# An antibody Fv against a tail fiber protein domain from Blautia

The starting design was an antibody Fv that sat across several loops and neighbouring strands of its target, the putative tail fiber protein gp53-like C-terminal domain-containing protein from Blautia. All structures and binding outcomes described here were predicted by computation, and none was measured.

Target sequence: MAIQTGRVTITPKPNEPTMKKVTFPKPFKSQPGVVMTVISSVPGTNVLGIGTSNNTKDGFEAYVTRINDTETIMVWVAIGPM

Starting design: VH: EVQLVESGGGLVQPGGSLRLSCAASGFDLLEASMHWVRQAPGKGLEWVARIAPATDDARYADSVKGRFTISADTSKNTAYLQMNSLRAEDTAVYYCSRFDLIKEGGLDVWGQGTLVTVSS VL: DIQMTQSPSSLSASVGDRVTITCRASQDIYYYLAWYQQKPGKAPKLLIYSATNLFSGVPSRFSGSRSGTDFTLTISSLQPEDFATYYCQQDKKLPWTFGQGTKVEIK

Predicted complex (target, then binder):
Amino acid sequence: MAIQTGRVTITPKPNEPTMKKVTFPKPFKSQPGVVMTVISSVPGTNVLGIGTSNNTKDGFEAYVTRINDTETIMVWVAIGPM
Amino acid sequence: EVQLVESGGGLVQPGGSLRLSCAASGFDLLEASMHWVRQAPGKGLEWVARIAPATDDARYADSVKGRFTISADTSKNTAYLQMNSLRAEDTAVYYCSRFDLIKEGGLDVWGQGTLVTVSS
Amino acid sequence: DIQMTQSPSSLSASVGDRVTITCRASQDIYYYLAWYQQKPGKAPKLLIYSATNLFSGVPSRFSGSRSGTDFTLTISSLQPEDFATYYCQQDKKLPWTFGQGTKVEIK
């Protein structure tokens, strides 16, 4: 089991889910588990939701929804076989 | 210490071009959005443009769209405003400012400003 | 675009006075409002962010409040260094917009 980590920053559309693809620095052997959260001093106030989707050995889709259009920095960790 | 220093202002004829620089120190541009705000003589503040270096997303006020280009060079920790097709109404002091994407605490750092005068 | 209407345009006050400046947004901006102070020949300085939060190093005599789309900057006891122009600014939606400013002058 290997660990990869990184950041993804998204410019959100207000009140709409906004997606950005994340590519792992090195592909996993098979689909990894992915955990992601927001880096913010006001995380419960401005961010309506975050999520990951379409996790593959090569990457995943990061989602954020905000009530404003401020760029949102998220940190992710992926764990899987390499 | 966090600092912003603008340069590149001066006198230019209508239709001319100038490039403003905003050298940043004490923080990572990838954790910020960088903004240009201008103030015409005796007037209020007007937001001009923003770049988010982490996304390379640039946005502009309608008054400058198509004429101005904001950019950033993270290796030099510097933001730029390329101003083309300058008009008399672009005459202003141009400030660069930082919005910290983590703190989300307003435009918390400002440069000293650089004067752009567009005159025949 | 979101228009910010600031009032009054100017006011005269004495040291020690309570000063209130208001700013109205043309649409709902939640708490996405900041207040700035600017002295002649100087860059603006952040005072209040997120409508009510005092920026680090700003004296506690400054405060901000929100009622719907109406926002208020209050200086509880005006000091000599507070004579300046004050701007509100929304950061809910680009393009970000400023109020036209309020000049606070010595009486």

Antibody residues are marked HC for the heavy chain or LC for the light chain, and unmarked residues belong to the target. Numbering runs sequentially along each chain and follows no antibody scheme.

In CDR-H3, HC Ile102 paired its backbone with that of Ser41, while HC Glu104 formed a salt bridge with Arg66. HC Glu31 and HC Arg50 made further salt bridges, with Arg7 and Glu71 respectively, and CDR-H2 lay along Thr9 to Thr11. The light chain covered Asn46 and the loop from Ile67 to Asp69. Each mutant was built on, and compared with, the best design up to that point, called the working design.

## CDR-H2 along Thr9 and Thr11

With glutamine in place of HC Asp57, the first mutant ranked about the same as the start. The aspartate had rested against Thr11 with its negative charge near that of Glu71. Glutamine kept the contact and removed the like-charge pairing, so that repulsion probably cost little. The aspartate was retained.

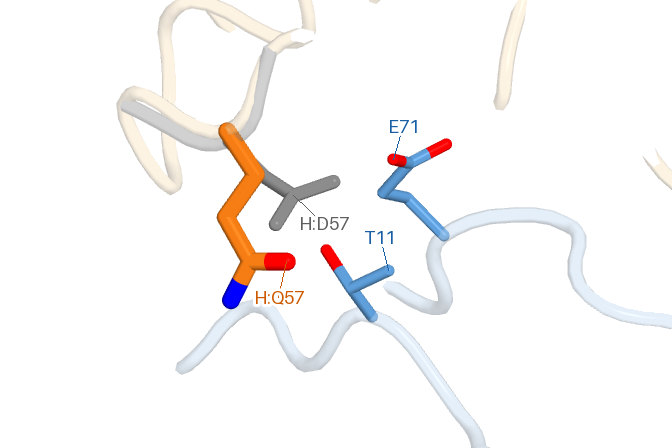
Glutamine (orange) in place of HC Asp57 (gray), with target residues Thr11 and Glu71 in blue. These views use one predicted model apiece and draw its polar contacts as dashes; the text follows the consensus of the predictions, so the two can differ.

Alanine in place of HC Thr55 ranked better and entered the working design. Threonine had touched Thr9 and Ile10 and hydrogen bonded to Thr11. Of these contacts alanine kept only Thr9, but its backbone gained a hydrogen bond to Lys20. The smaller side chain may have let the loop settle into a position worth more than the contacts it gave up.

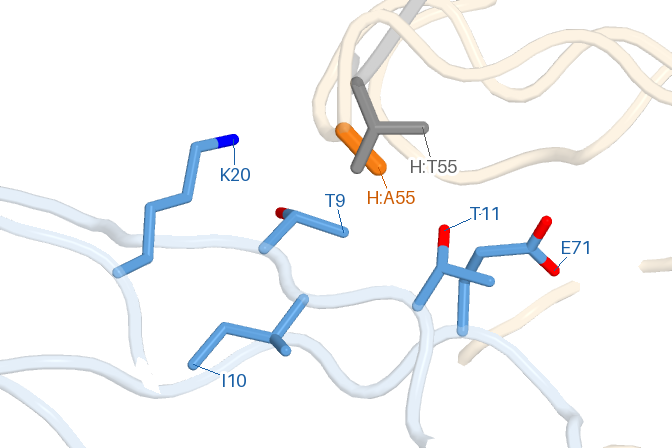
Alanine in place of HC Thr55, with target residues Thr9, Ile10, Thr11 and Lys20.

## The light chain over Asn46 and Ile67

Phenylalanine in place of LC Tyr32, together with tyrosine in place of LC Lys92, ranked better, and both were carried forward. Lacking a hydroxyl, LC Phe32 lost the hydrogen bond to Asn46, yet its ring still lay against Asn46, Ile67 and Asn68. LC Tyr92 gave up the lysine's hydrogen bond to the Ile67 backbone but stayed against Ile67 and Asn68. It also reached Pro14, hydrogen bonded to Asn15 and paired its backbone with that of Asp69.

Elsewhere, LC Tyr31 gained hydrogen bonds to Asn46 and the Thr45 backbone, while the HC Lys103 backbone lost its bond to Ser41. Aromatic rings sit well against proline, which makes the new tyrosine a plausible contributor, but neither replacement was tested alone.

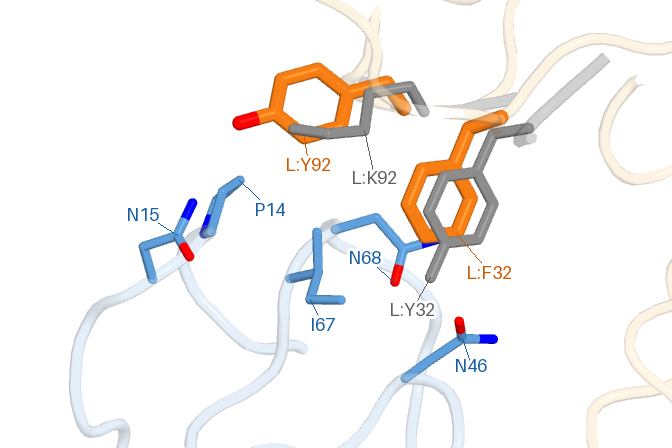
Tyrosine in place of LC Lys92 and phenylalanine in place of LC Tyr32, with target residues Pro14, Asn15, Asn46, Ile67 and Asn68.

A mutant with arginine in place of HC Gly105 and histidine in place of LC Tyr31 ranked better and became the working design. Neither glycine nor arginine made lasting contact with the target. Histidine preserved the hydrogen bond to Asn46 but lost the tyrosine's packing there and its bond to the Thr45 backbone. These contacts did not explain the gain, and it could not be assigned to either replacement.

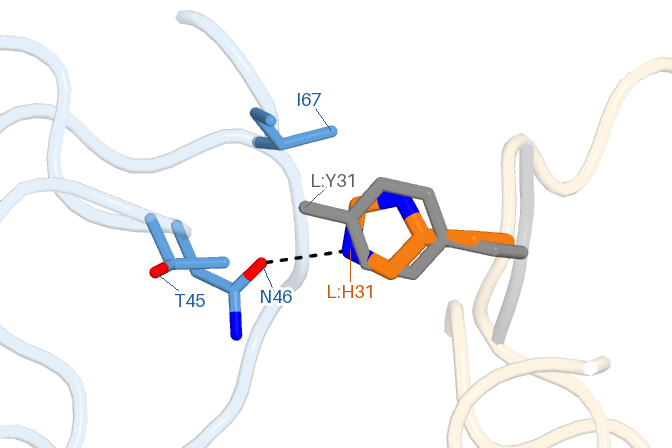
Histidine in place of LC Tyr31, with target residues Thr45, Asn46 and Ile67.

## The heavy chain at Ser41 and Glu71

Tyrosine in place of HC Ile102 ranked far worse and was dropped. In the working design, isoleucine fitted against Ile39 and Ser40, with its backbone hydrogen bonded to Ser41. Tyrosine kept all of this and also pressed against Ser41. However, HC Glu31 lost contact with Ile73, and the LC Asp91 backbone lost a hydrogen bond to Asn68. Accommodating the large ring may have shifted other parts of the interface.

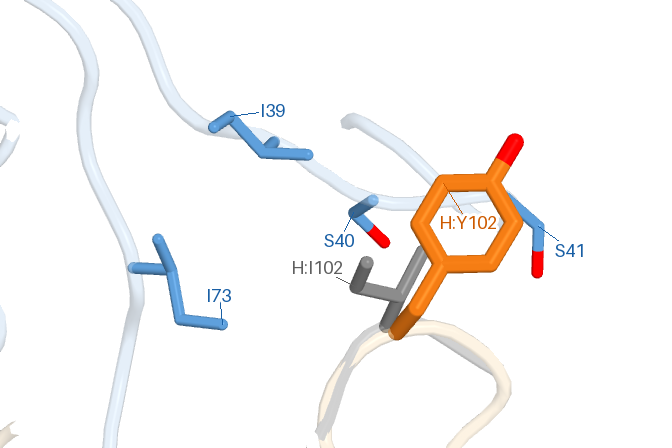
Tyrosine in place of HC Ile102, with target residues Ile39, Ser40, Ser41 and Ile73.

Phenylalanine in place of HC Ile102 also ranked far worse, so isoleucine stayed. The ring touched Ile39 and Ile73 instead of Ile39 and Ser40, and the backbone bonds to Ser41 survived. Once again HC Glu31 parted from Ile73. Since the penalty appeared with or without a hydroxyl, the bulk or flat shape of the ring was the likelier cause.

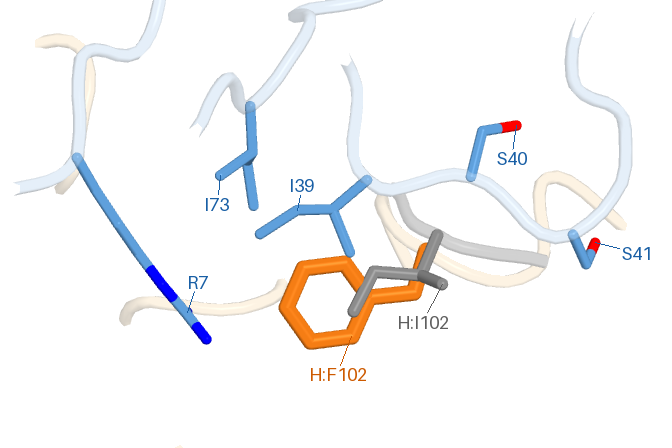
Phenylalanine in place of HC Ile102, with target residues Ile39, Ser40, Ser41 and Ile73.

The mutant carrying asparagine in place of HC Ala52 ranked worse and was set aside. Alanine had simply rested against Glu71, whereas asparagine both touched it and hydrogen bonded to it. An amide must shed water to enter an interface, and the new bond may not have repaid that cost or the extra crowding.

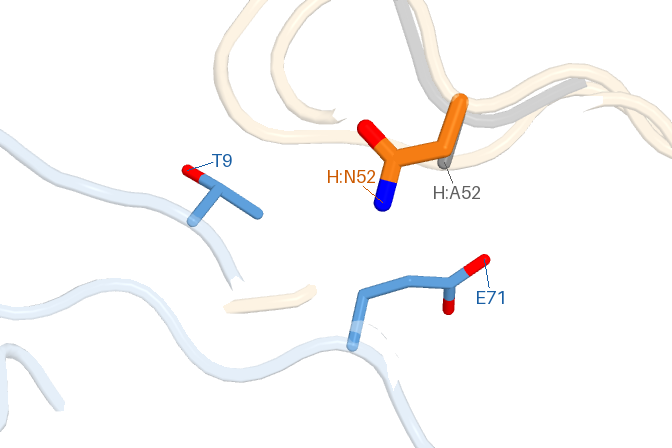
Asparagine in place of HC Ala52, with target residues Thr9 and Glu71.

Glutamate in place of HC Asp57 left the ranking essentially unchanged and was not adopted. By this stage the aspartate hydrogen bonded to Thr11 as well as touching it, and still lay near Glu71. The longer acid remained against Thr11 without either the hydrogen bond or the close like charge. Taken with the glutamine mutant, this suggested a tolerant position.

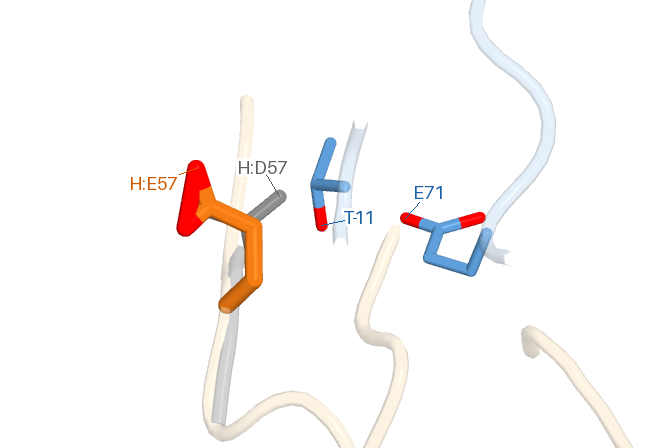
Glutamate in place of HC Asp57, with target residues Thr11 and Glu71.

## Around Asp69 and Arg7

With isoleucine in place of LC Leu94, the design ranked better, and the replacement was kept. Both residues made the same backbone hydrogen bond to Asp69. The differences appeared in the heavy chain, where HC Arg50 gained a salt bridge with Asp69 and a hydrogen bond to its backbone, and HC Glu104 gained a hydrogen bond to Ser40. Isoleucine branches closer to the backbone than leucine does, and it may have helped indirectly by adjusting how the two chains met the target.

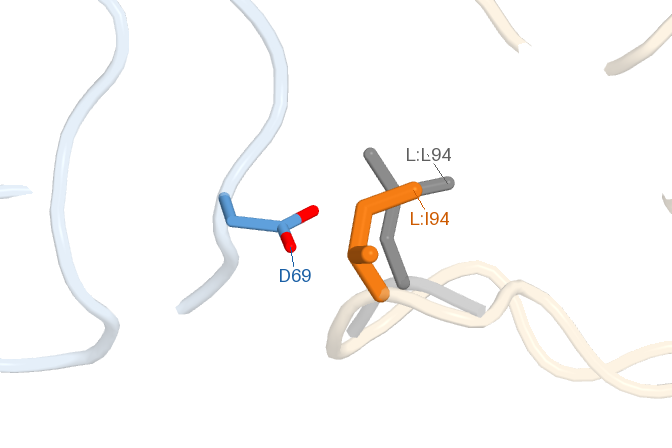
Isoleucine in place of LC Leu94, with target residue Asp69.

Aspartate in place of HC Glu31 ranked about level with the working design, which kept its glutamate. The shorter acid held the salt bridge with Arg7 but no longer reached Ile73. That contact therefore seemed dispensable, and its loss in the aromatic mutants of HC Ile102 was probably more a sign of disturbance than the cause of their decline.

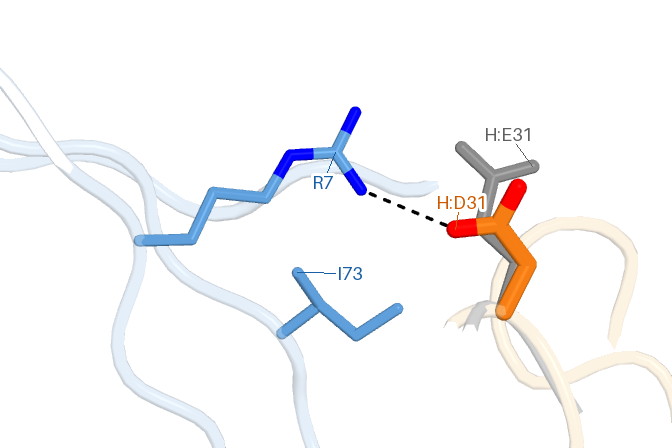
Aspartate in place of HC Glu31, with target residues Arg7 and Ile73.

## The surface around Ser40, Asn46 and Arg66

Leucine in place of HC Ile102 ranked worse and was not carried forward. It kept the contact with Ile39 and the backbone bonds to Ser41, but met Ser40 through a backbone hydrogen bond instead of packing. Because leucine and isoleucine are the same size, shape appeared to matter here as well as bulk. The penalty was smaller than for either aromatic ring.

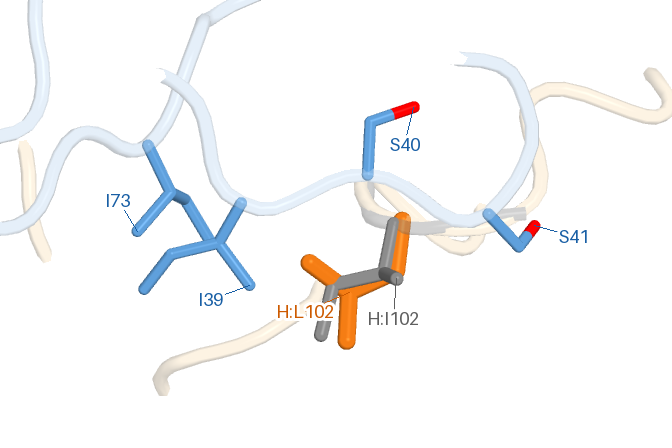
Leucine in place of HC Ile102, with target residues Ile39, Ser40, Ser41 and Ile73.

Asparagine in place of HC Leu30, combined with lysine in place of HC Glu104, ranked worse, and neither was kept. Leucine and asparagine alike only grazed Ile73. The glutamate had bridged to Arg66, hydrogen bonded to Ser40 and Asn46, and touched Val42. Lysine instead lay against Arg66 and Thr70 and bonded to the Glu71 backbone, bringing its positive charge close to that of Arg66.

HC Arg50 also lost its packing against Glu71 and its bond to the Asp69 backbone, and HC Asp57 lost its bond to Thr11. Charge reversal was a plausible explanation, although no mutant separated the two replacements.

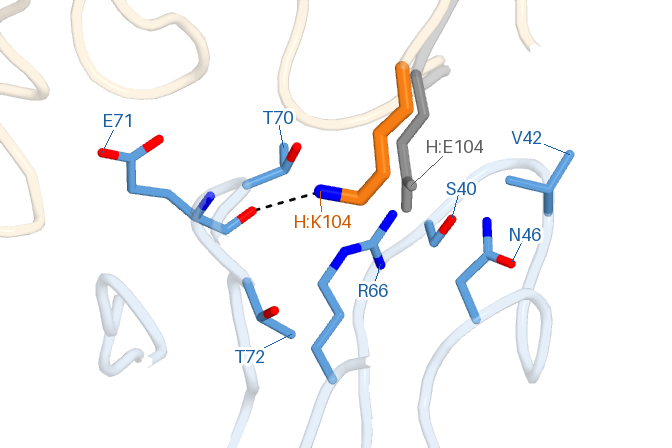
Lysine in place of HC Glu104, with target residues Ser40, Val42, Asn46, Arg66, Thr70 and Glu71.

When asparagine in place of HC Ala52 was paired with glutamine in place of LC Phe32, the mutant ranked far worse and was discarded. The alanine had touched Glu71, and the phenylalanine had covered Asn46, Ile67 and Asn68. The mutant could not be placed reliably on the target, so its contacts were unknown. Asparagine alone had done less harm on an earlier working design, which hinted that losing the ring added to the damage.

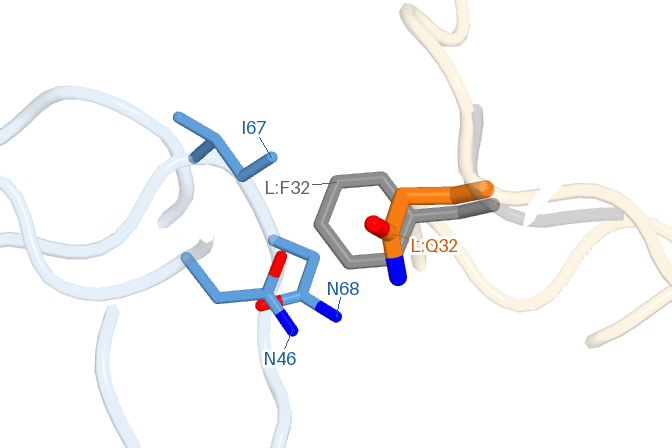
Glutamine in place of LC Phe32, with target residues Asn46, Ile67 and Asn68.

## The acidic loop from Asp69 to Glu71

Lysine in place of LC Trp96 ranked better and joined the working design. The tryptophan's hydrogen bond to Asp69 became a salt bridge. A positive charge probably suited this spot because LC Asp91 also lay near Asp69, and lysine could offset the repulsion between them. HC Ser33 gained a hydrogen bond to Glu71, and the HC Lys103 backbone recovered its bond to Ser41. HC Asp57 was no longer close to Glu71, while LC Lys93 lost contact with Pro14.

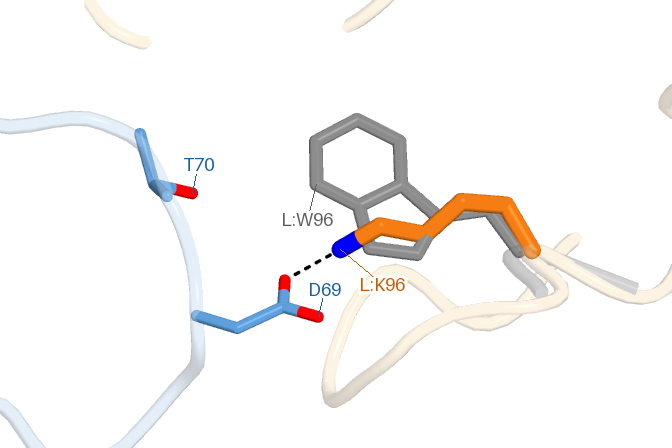
Lysine in place of LC Trp96, with target residues Asp69 and Thr70.

Glutamine in place of HC Arg59 made no appreciable difference to the ranking, and arginine remained. Arginine had only brushed Thr11, and glutamine lightly touched both Thr11 and Glu71, while HC Asp57 lost its packing against Thr11. Neither side chain seemed engaged enough to matter much.

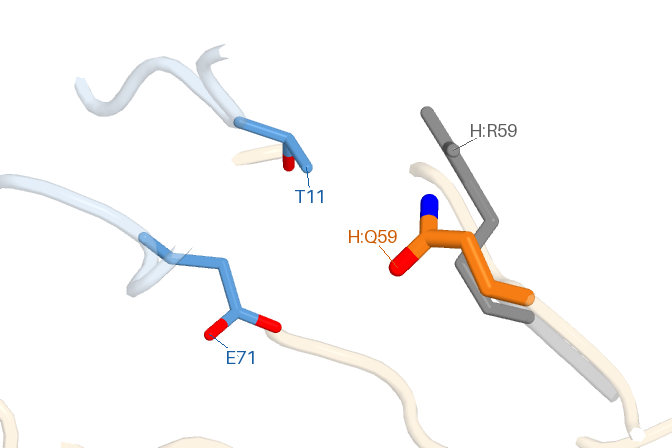
Glutamine in place of HC Arg59, with target residues Thr11 and Glu71.

## The interface as a whole

The best design carried HC Ala55 and HC Arg105 together with LC His31, LC Phe32, LC Tyr92, LC Ile94 and LC Lys96. It ranked far better than the start, and its interface was predicted with confidence.

Final design: VH: EVQLVESGGGLVQPGGSLRLSCAASGFDLLEASMHWVRQAPGKGLEWVARIAPAADDARYADSVKGRFTISADTSKNTAYLQMNSLRAEDTAVYYCSRFDLIKERGLDVWGQGTLVTVSS VL: DIQMTQSPSSLSASVGDRVTITCRASQDIYHFLAWYQQKPGKAPKLLIYSATNLFSGVPSRFSGSRSGTDFTLTISSLQPEDFATYYCQQDYKIPKTFGQGTKVEIK

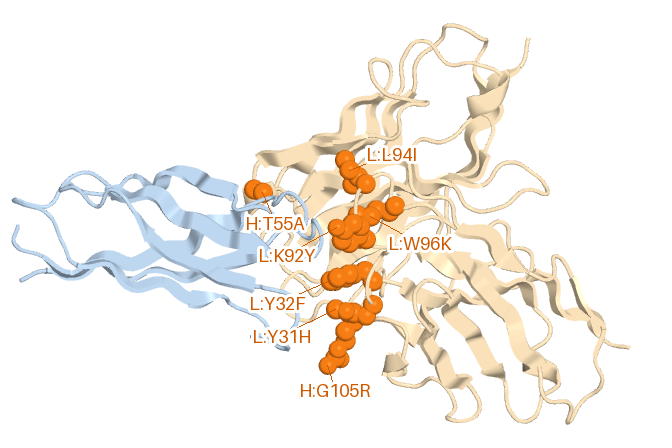
The whole final complex, with the target in pale blue, the binder in pale orange and the side chains that differ from the start as orange spheres.

The predictions favored a binder that answered the target's charges: HC Arg50 facing Asp69 and Glu71, lysine at LC 96 facing Asp69, glutamate at HC 104 facing Arg66, and either acid at HC 31 facing Arg7. They preferred isoleucine at HC 102, fitted against Ile39 and Ser40 with its backbone bonded to Ser41, and isoleucine over leucine at LC 94. Small side chains suited HC 52 and HC 55. Aromatic rings at LC 32 and LC 92, supported only by paired replacements, covered Ile67 and Asn68. HC 57 and HC 59 tolerated the polar alternatives tried.

The predictions argued against aromatic rings or leucine at HC 102 and against asparagine at HC 52, even where these made new contacts. With less certainty, since each came with a second replacement, they also argued against a positive charge at HC 104 and against giving up the ring at LC 32.